# Substitutions in a nanobody directed at a LysR family protein

The target was a helix-turn-helix regulatory protein of the LysR family from Pseudomonadota, possibly represented here by a single domain.

Target sequence: MELRHLRYFVTVVREGGFTRAAEKLHMAQPPLSRQIQQLEEQLGVVLLDRQSRPLQPTEAGRFFYEQALNVLERVAAVVAMTKRFGHVERRRFGIGFVGSTLYGALPNLFRRFRVAFPELMVELLELSSIE

Starting nanobody: QVQLQESGGGLVQAGGSLRLSCTASGRTSIIATVGWFRQAPGKDREFVAAIRWFSGITDNAGSVKGRFTISRDNAKNTVYLQMNSLKPEDTAVYYCAASLSTLLRLIESYEYWGQGTQVTVSS

Predicted structure:
């Protein structure tokens, strides 16, 4: 199971059908439908009520939808944090090359991190609470 | 494709209580989070409380912690904000909002908004 399968499933639920989801994902519909079937087989549960119009998730599908969103959001947050971390390191490196008194100023790095990602700590606590 | 309707606002004396309701209709299966925001005259809209639609995980702003409780009734597609120990500072238009994201506090993630309901707390 890979992150793209979470995006496929989330998109299918949001669009209410495989055809519109495939268009949004720039895919053909038969491959998308097969990817969702394979996901369901790997998980051992049915995630979509295929008789519903618009297409609705099952109970397990609603649980997986919320969890899949949270995982995708966490990944996006990690990517954003890593980019910010690299930006702060470049500034610190530049400052350290010109003026050593600012080199390795960890409290300022932590403060910038908290300002840039204030909700990340809340989301981490929420994930722990779900467990 | 999601519509939200608030109710339960009104005038109340300081120390009193109100319960706001937010009923969702339309494509409710795509909702991940429902939140309450408020806007006092001359101020920006601010976060009050939010709840995840399926799991029921909640978060409250510090200014209302211990006084306001958010809850849900998924059978009725309804989220409630129980407001106790009301203060004049709580006077605002209260907005219900829904998000397709599980992020609770980020106002930019909320794509669907109700029209708002006035809460006025007299001294």
């Amino acid at each position: 199971m890979e992150l793209r399968h979470l995006r496929y499933f989330v998109t299918v639920v949001r669009e209410g059908g495989f055809t519109r989801a495939a268009e949004k994902l720039h895919m053909a519909q038969p491959p998308l439908s097969r990817q969702i079937q394979q996901l369901e087989e790997q998980l051992g549960v049915v995630l979509l009520d295929r008789q519903s119009r618009p297409l609705q998730p099952t109970e397990a599908g609603r649980f997986f939808y919320e969890q899949a969103l949270n995982v995708l959001e966490r990944v996006a947050a990690v990517v954003a944090m890593t980019k910010r971390f690299g930006h702060v390191e470049r500034r610190r490196f530049g400052i350290g090359f010109v003026g050593s008194t600012l080199y390795g100023a960890l409290p300022n790095l932590f403060r910038r991190f908290r300002v840039a990602f204030p909700e990340l700590m809340v989301e981490l606590l929420e994930l722990s609470s779900i467990e | 494709q999601v519509q939200l309707q608030e109710s339960g606002g009104g005038l109340v004396q300081a120390g009193g209580s109100l319960r706001l309701s937010c009923t969702a209709s339309g494509r409710t299966s795509i909702i991940a989070t429902v939140g309450w925001f408020r806007q006092a005259p001359g101020k920006d809209r601010e976060f009050v409380a939010a709840i995840r639609w399926f799991s029921g995980i909640t978060d409250n702003a510090g200014s209302v912690k211990g006084r306001f409780t958010i809850s849900r009734d998924n059978a009725k597609n309804t989220v409630y904000l129980q407001m106790n120990s009301l203060k004049p500072e709580d006077t605002a238009v209260y907005y219900c909002a829904a998000s397709l994201s599980t992020l609770l506090r980020l106002i930019e993630s909320y794509e669907y908004w109700g029209q708002g309901t006035q809460v006025t707390v007299s001294s």

The target site comprised the helical stretches Val13 to Glu15 and Glu59 to Glu73, together with loop residues Gly16 and Pro54 to Pro57. Numbering is sequential along each chain and follows no antibody scheme.

None of these nanobodies was made or assayed; all structures and binding effects are predictions. Each mutant was compared with its parent, the best design up to that point, and replaced it only if predicted to be better.

## T102S

Thr102, in the nanobody's CDR3, lay against target Asn70 and hydrogen-bonded to it and to Glu73. Predicted affinity fell with serine. Ser102 kept the bonds to Glu73 but lost Asn70, suggesting that threonine's methyl group helped to seat the side chain against the helix.

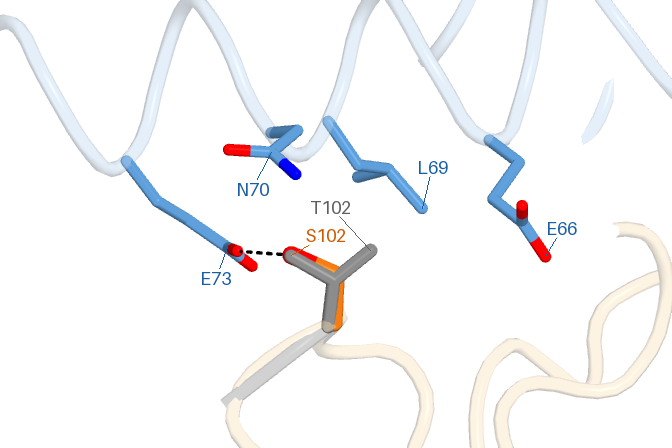
T102S is shown with the old side chain gray, the new one orange, and target Glu66, Leu69, Asn70 and Glu73 blue. In every panel, a dashed line is a polar contact in that particular model; some don't hold up in repeat predictions, and the text doesn't count them.

## S29L, R52A and L106W

In the nanobody, Ser29 (CDR1) hydrogen-bonded to target Gln56 and touched Pro57, Arg52 (CDR2) rested against target Glu66, and Leu106 (CDR3) had no consistent partner. Together the substitutions were predicted to be very harmful. No reliable binding geometry emerged, so the damage could not be traced to any one of them.

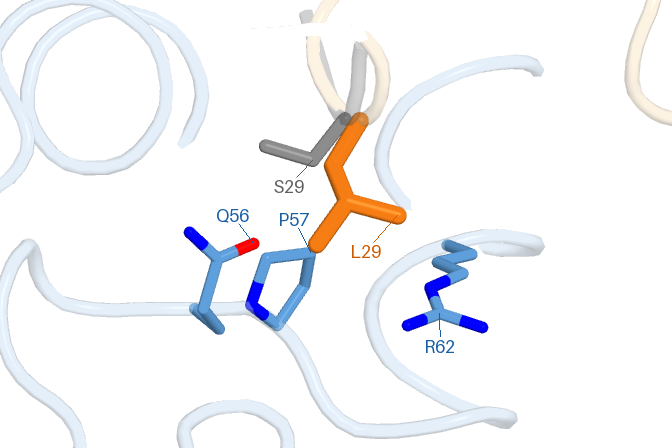
S29L is shown near target Gln56, Pro57 and Arg62, with the mutant superimposed on the parent's pose.

## I30L

Ile30 of CDR1 touched target Val13 and Arg14, and its backbone hydrogen-bonded to Tyr65. Leucine was predicted to destabilize the complex greatly. The nanobody shifted, bringing its Phe54 against target Glu59, and Leu30 retained only Arg14. Moving the side chain's branch point probably spoiled the fit in this parent.

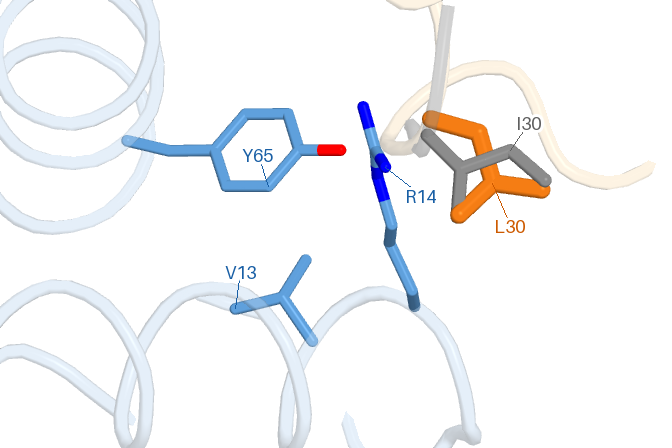
I30L is shown beside target Val13, Arg14 and Tyr65.

## S29G, S55N and T102I

This mutant replaced the hydroxyl-bearing Ser29, Ser55 (CDR2) and Thr102, which hydrogen-bonded respectively to target Gln56, to Glu66, and to Asn70 and Glu73. Predicted affinity fell steeply, and the nanobody could not be placed with confidence. Loss of those bonds was a plausible cause, although the individual effects were not separated.

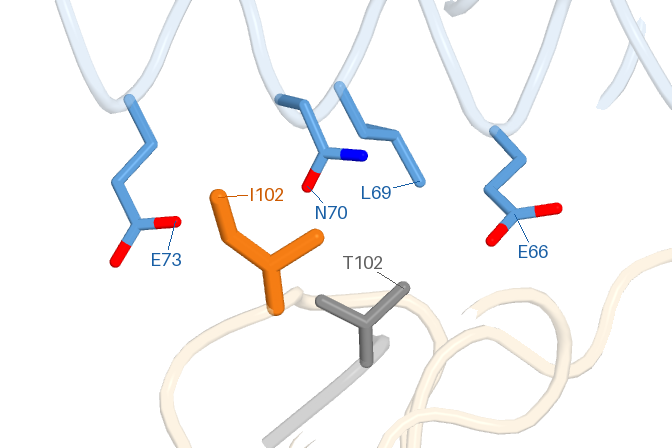
T102I is shown with target Glu66, Leu69, Asn70 and Glu73.

## L100P

Leu100 of CDR3 lay against target Arg14 and bonded to it through the backbone. Proline was predicted to be very harmful. The pose moved, leaving Pro100 only grazing target Arg14 and Leu69. Proline restricts the backbone and lacks an amide hydrogen, which this parent may have accommodated poorly.

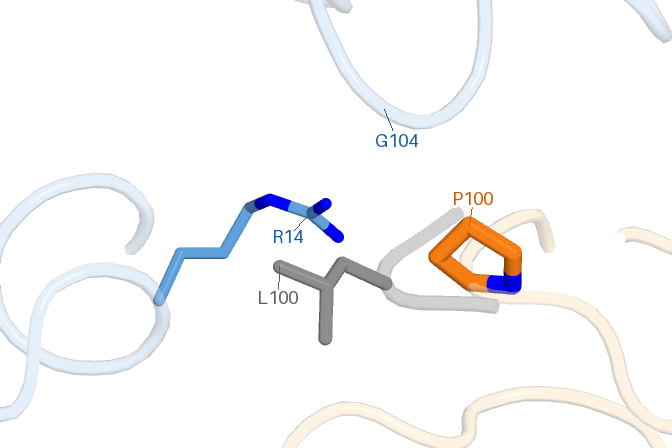
L100P is shown with target Arg14 and Gly104.

## R27Y, R52K and L100P

Arg27 of CDR1 hydrogen-bonded to the backbone of target Val13 and touched target Pro54, while nanobody Arg52 and Leu100 contacted Glu66 and Arg14, respectively. Predicted affinity rose, and this mutant became the parent.

Tyr27 bonded to the backbones of target Val13 and Leu55 and nestled against Val13, Gly16 and Pro54. Lys52 and Pro100 still touched their predecessors' partners. Nanobody Phe54 gained contact with target Glu59 but lost its backbone bond to Glu66, and Thr102 traded its bond to target Asn70 for contact with Leu69. Tyrosine's broad ring and polar tip seemed to suit the target's loops, but no mutant isolated its effect. Proline, harmful alone, was at least tolerated in this combination.

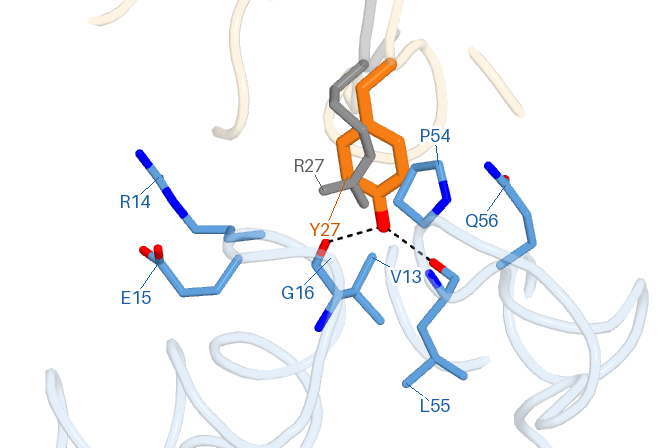
R27Y is shown among target Val13 to Gly16 and Pro54 to Gln56.

## T102V

Nanobody Thr102 now touched target Leu69 and bonded to Glu73 through both side chain and backbone. Valine was predicted to be harmless but offered no gain, so threonine stayed. Val102 lay against target Leu69, Asn70 and Glu73 without hydrogen bonds. Nanobody Ser101 also lost its bond to Glu73, while Lys52 and the Phe54 backbone gained bonds to target Asn70 and Glu66, respectively. Since valine shares threonine's branched shape and serine does not, shape may have mattered more than the hydroxyl.

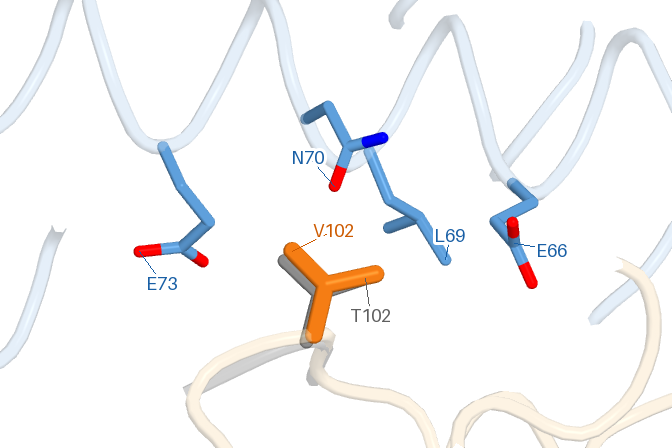
T102V is shown beside target Glu66, Leu69, Asn70 and Glu73.

## F54S

Phe54 of CDR2 covered target Glu59, Arg62 and Phe63. Serine was predicted to destabilize the complex. Ser54 touched only target Glu66, bonding to it through the backbone, and nanobody Tyr27 gained contact with Gln56. These gains apparently could not replace a ring lying across the helix.

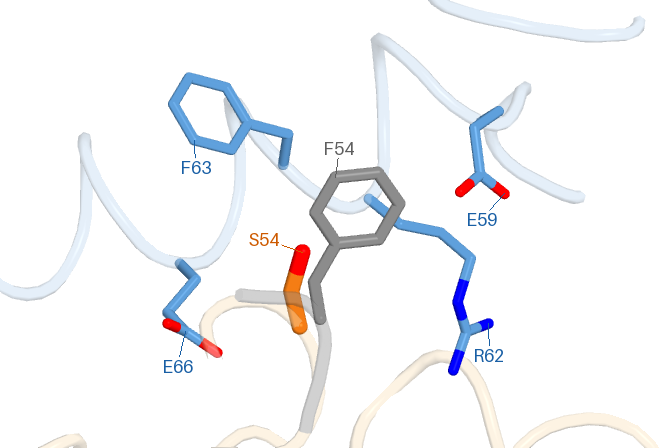
F54S is shown with target Glu59, Arg62, Phe63 and Glu66.

## W53K

Trp53 of CDR2 made only glancing contact with target Glu66. Lysine was predicted to be helpful and was carried forward. Lys53 was equally peripheral, but the pose changed and nanobody Phe54 exchanged target Glu59 for Glu66. A positive charge may have suited this glutamate-rich helix, though direct contacts did not explain the gain.

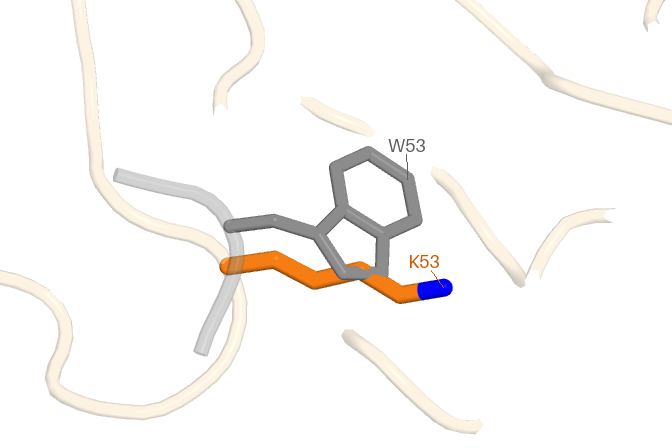
W53K is shown with no target residue near enough to be drawn.

## S29F

The nanobody's small Ser29 hydrogen-bonded to target Gln56 and sat against Pro57. With phenylalanine, predicted affinity fell sharply, and no dependable pose was found. The ring could not make serine's hydrogen bond and was probably too bulky beside the target loop.

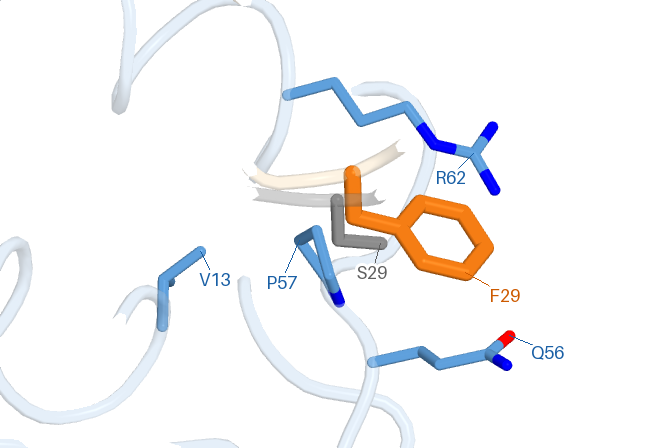
S29F is shown near target Val13, Gln56, Pro57 and Arg62.

## F54S in the Lys53 parent

Nanobody Phe54 now lay against target Arg62, Phe63 and Glu66, with a backbone bond to Glu66. Serine was again predicted to be harmful. In a shifted pose, Ser54 kept only Glu66, while nanobody Ser101 lost its bond to target Glu73 and Thr102 its contact with Leu69. The repeated result pointed to a need for the ring.

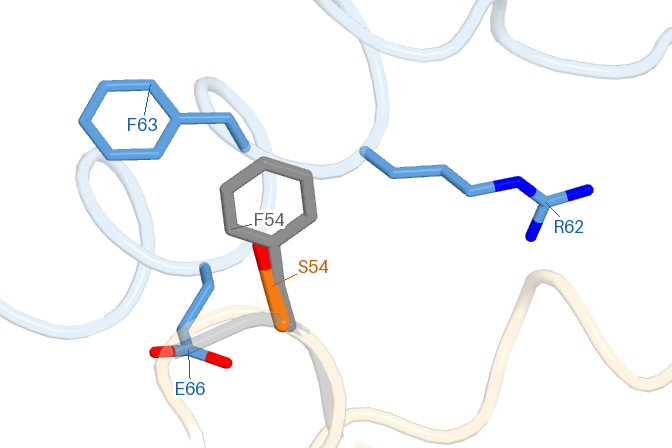
F54S is shown with target Arg62, Phe63 and Glu66, with the parent superimposed on the mutant's pose.

## I30L in the Lys53 parent

Nanobody Ile30 still touched target Arg14 and bonded through its backbone to Tyr65, but no longer rested against Val13. Leucine was predicted to stabilize the complex, and this mutant became the parent. Leu30 kept both contacts as the pose moved, although nanobody Ser101 lost its bond to target Glu73.

The contacts showed no clear source for the gain. The intervening substitutions may have let leucine fit without sacrificing the Tyr65 bond, as it had done in the starting design.

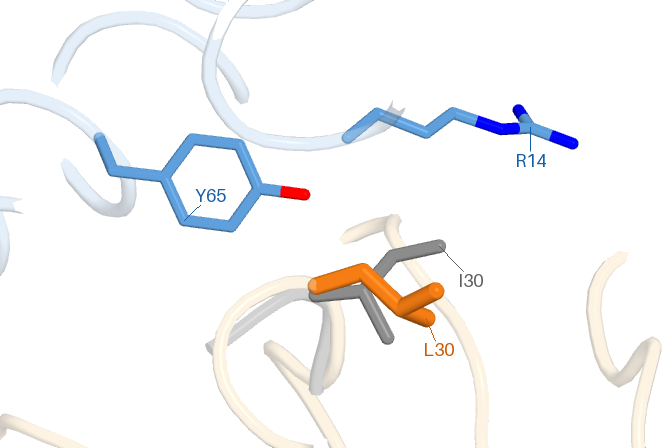
I30L is shown beside target Arg14 and Tyr65.

## P100W

Nanobody Pro100 rested against target Arg14. Tryptophan was predicted to destabilize the complex severely. Trp100 still touched Arg14, and nanobody Thr102 regained contact and a hydrogen bond with target Asn70, so the contacts did not account for the loss. The large indole may have forced the accompanying shift in pose.

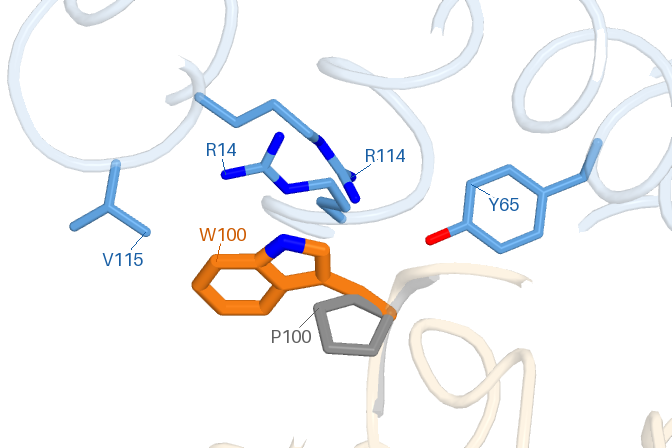
P100W is shown with target Arg14, Tyr65, Arg114 and Val115, with the parent superimposed on the mutant's pose.

## F54Q

Glutamine replaced the nanobody ring that contacted target Arg62, Phe63 and Glu66. Predicted affinity fell greatly, and the binding geometry became uncertain. A flexible polar side chain was probably a poor substitute for a flat aromatic surface.

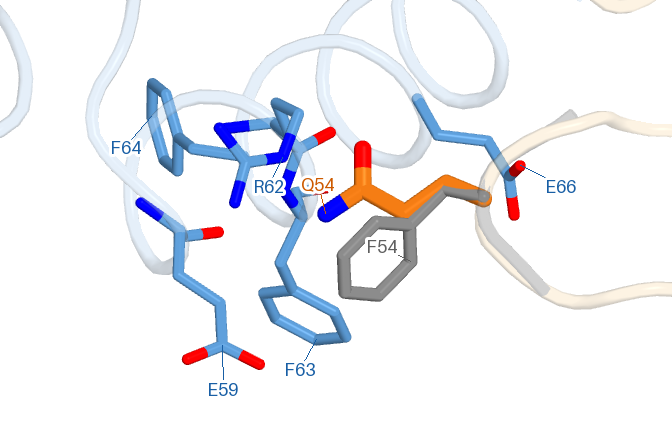
F54Q is shown near target Glu59, Arg62, Phe63, Phe64 and Glu66, with the mutant superimposed on the parent's pose.

## F54Y

This substitution added a hydroxyl to the same ring, beside target Arg62, Phe63 and Glu66. Predicted affinity was essentially unchanged, and the parent was retained. Tyr54 preserved those contacts and the backbone bond to Glu66, supporting the inference that the aromatic ring was what mattered.

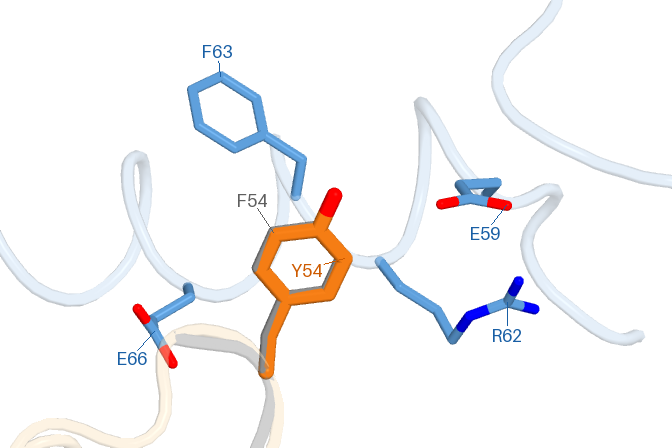
F54Y is shown with target Glu59, Arg62, Phe63 and Glu66, with the parent superimposed on the mutant's pose.

## L30E, S55D and S101Y

In the nanobody, Leu30 contacted target Arg14 and Tyr65, Ser55 hydrogen-bonded to target Glu66, and Ser101 (CDR3) only brushed target Leu69 and Glu73. The combination was predicted to be very harmful and gave no trustworthy pose. Asp55 might have repelled Glu66, but the charge of Glu30 or the bulk of Tyr101 could also have been responsible.

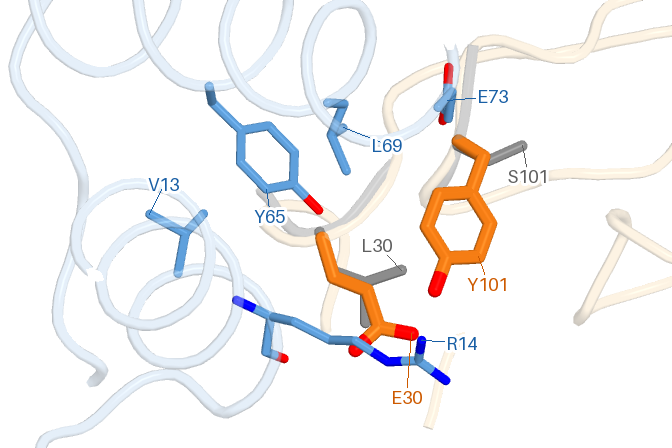
S101Y and L30E are shown with target Val13, Arg14, Tyr65, Leu69 and Glu73, with the mutant superimposed on the parent's pose.

## The design carrying R27Y, I30L, R52K, W53K and L100P

The best design carried these five substitutions, and its predicted affinity was far above that of the starting nanobody. Its confidently modelled interface also included a salt bridge from nanobody Glu111 to target Arg14, and contact between nanobody Leu103 and target Glu73.

Final nanobody: QVQLQESGGGLVQAGGSLRLSCTASGYTSLIATVGWFRQAPGKDREFVAAIKKFSGITDNAGSVKGRFTISRDNAKNTVYLQMNSLKPEDTAVYYCAASPSTLLRLIESYEYWGQGTQVTVSS

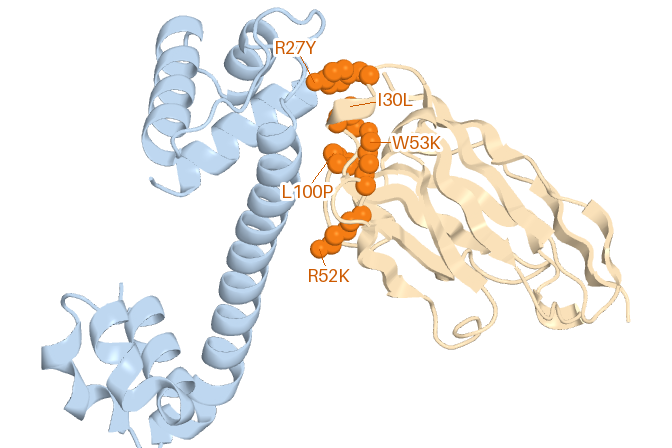
The final complex is shown with the target pale blue, the nanobody pale orange, and side chains that differ from the start as orange spheres.

## What the target wanted from a binder

The predictions favored a binder engaging through all three CDRs. In CDR1, they favored a small hydrogen-bonding Ser29 beside target Gln56 and an aliphatic residue at 30 against target Arg14, with the choice of leucine or isoleucine depending on the background. Tyr27, accepted as part of a combination, bridged target Val13 and Leu55.

In CDR2, they favored phenylalanine or tyrosine at 54 over target Arg62 and Phe63, Ser55 bonded to target Glu66, and lysine over tryptophan at 53, alongside a basic residue at 52. In CDR3, branched threonine or valine at 102 suited the target helix around Leu69 and Glu73, while Pro100 fitted against target Arg14 only when accompanied by other substitutions.

The predictions disfavored bulky aromatics at binder positions 29 and 100, serine or glutamine at 54, and serine at 102. Acidic residues at 30 and 55 were also suspect, although they were tried only in combination.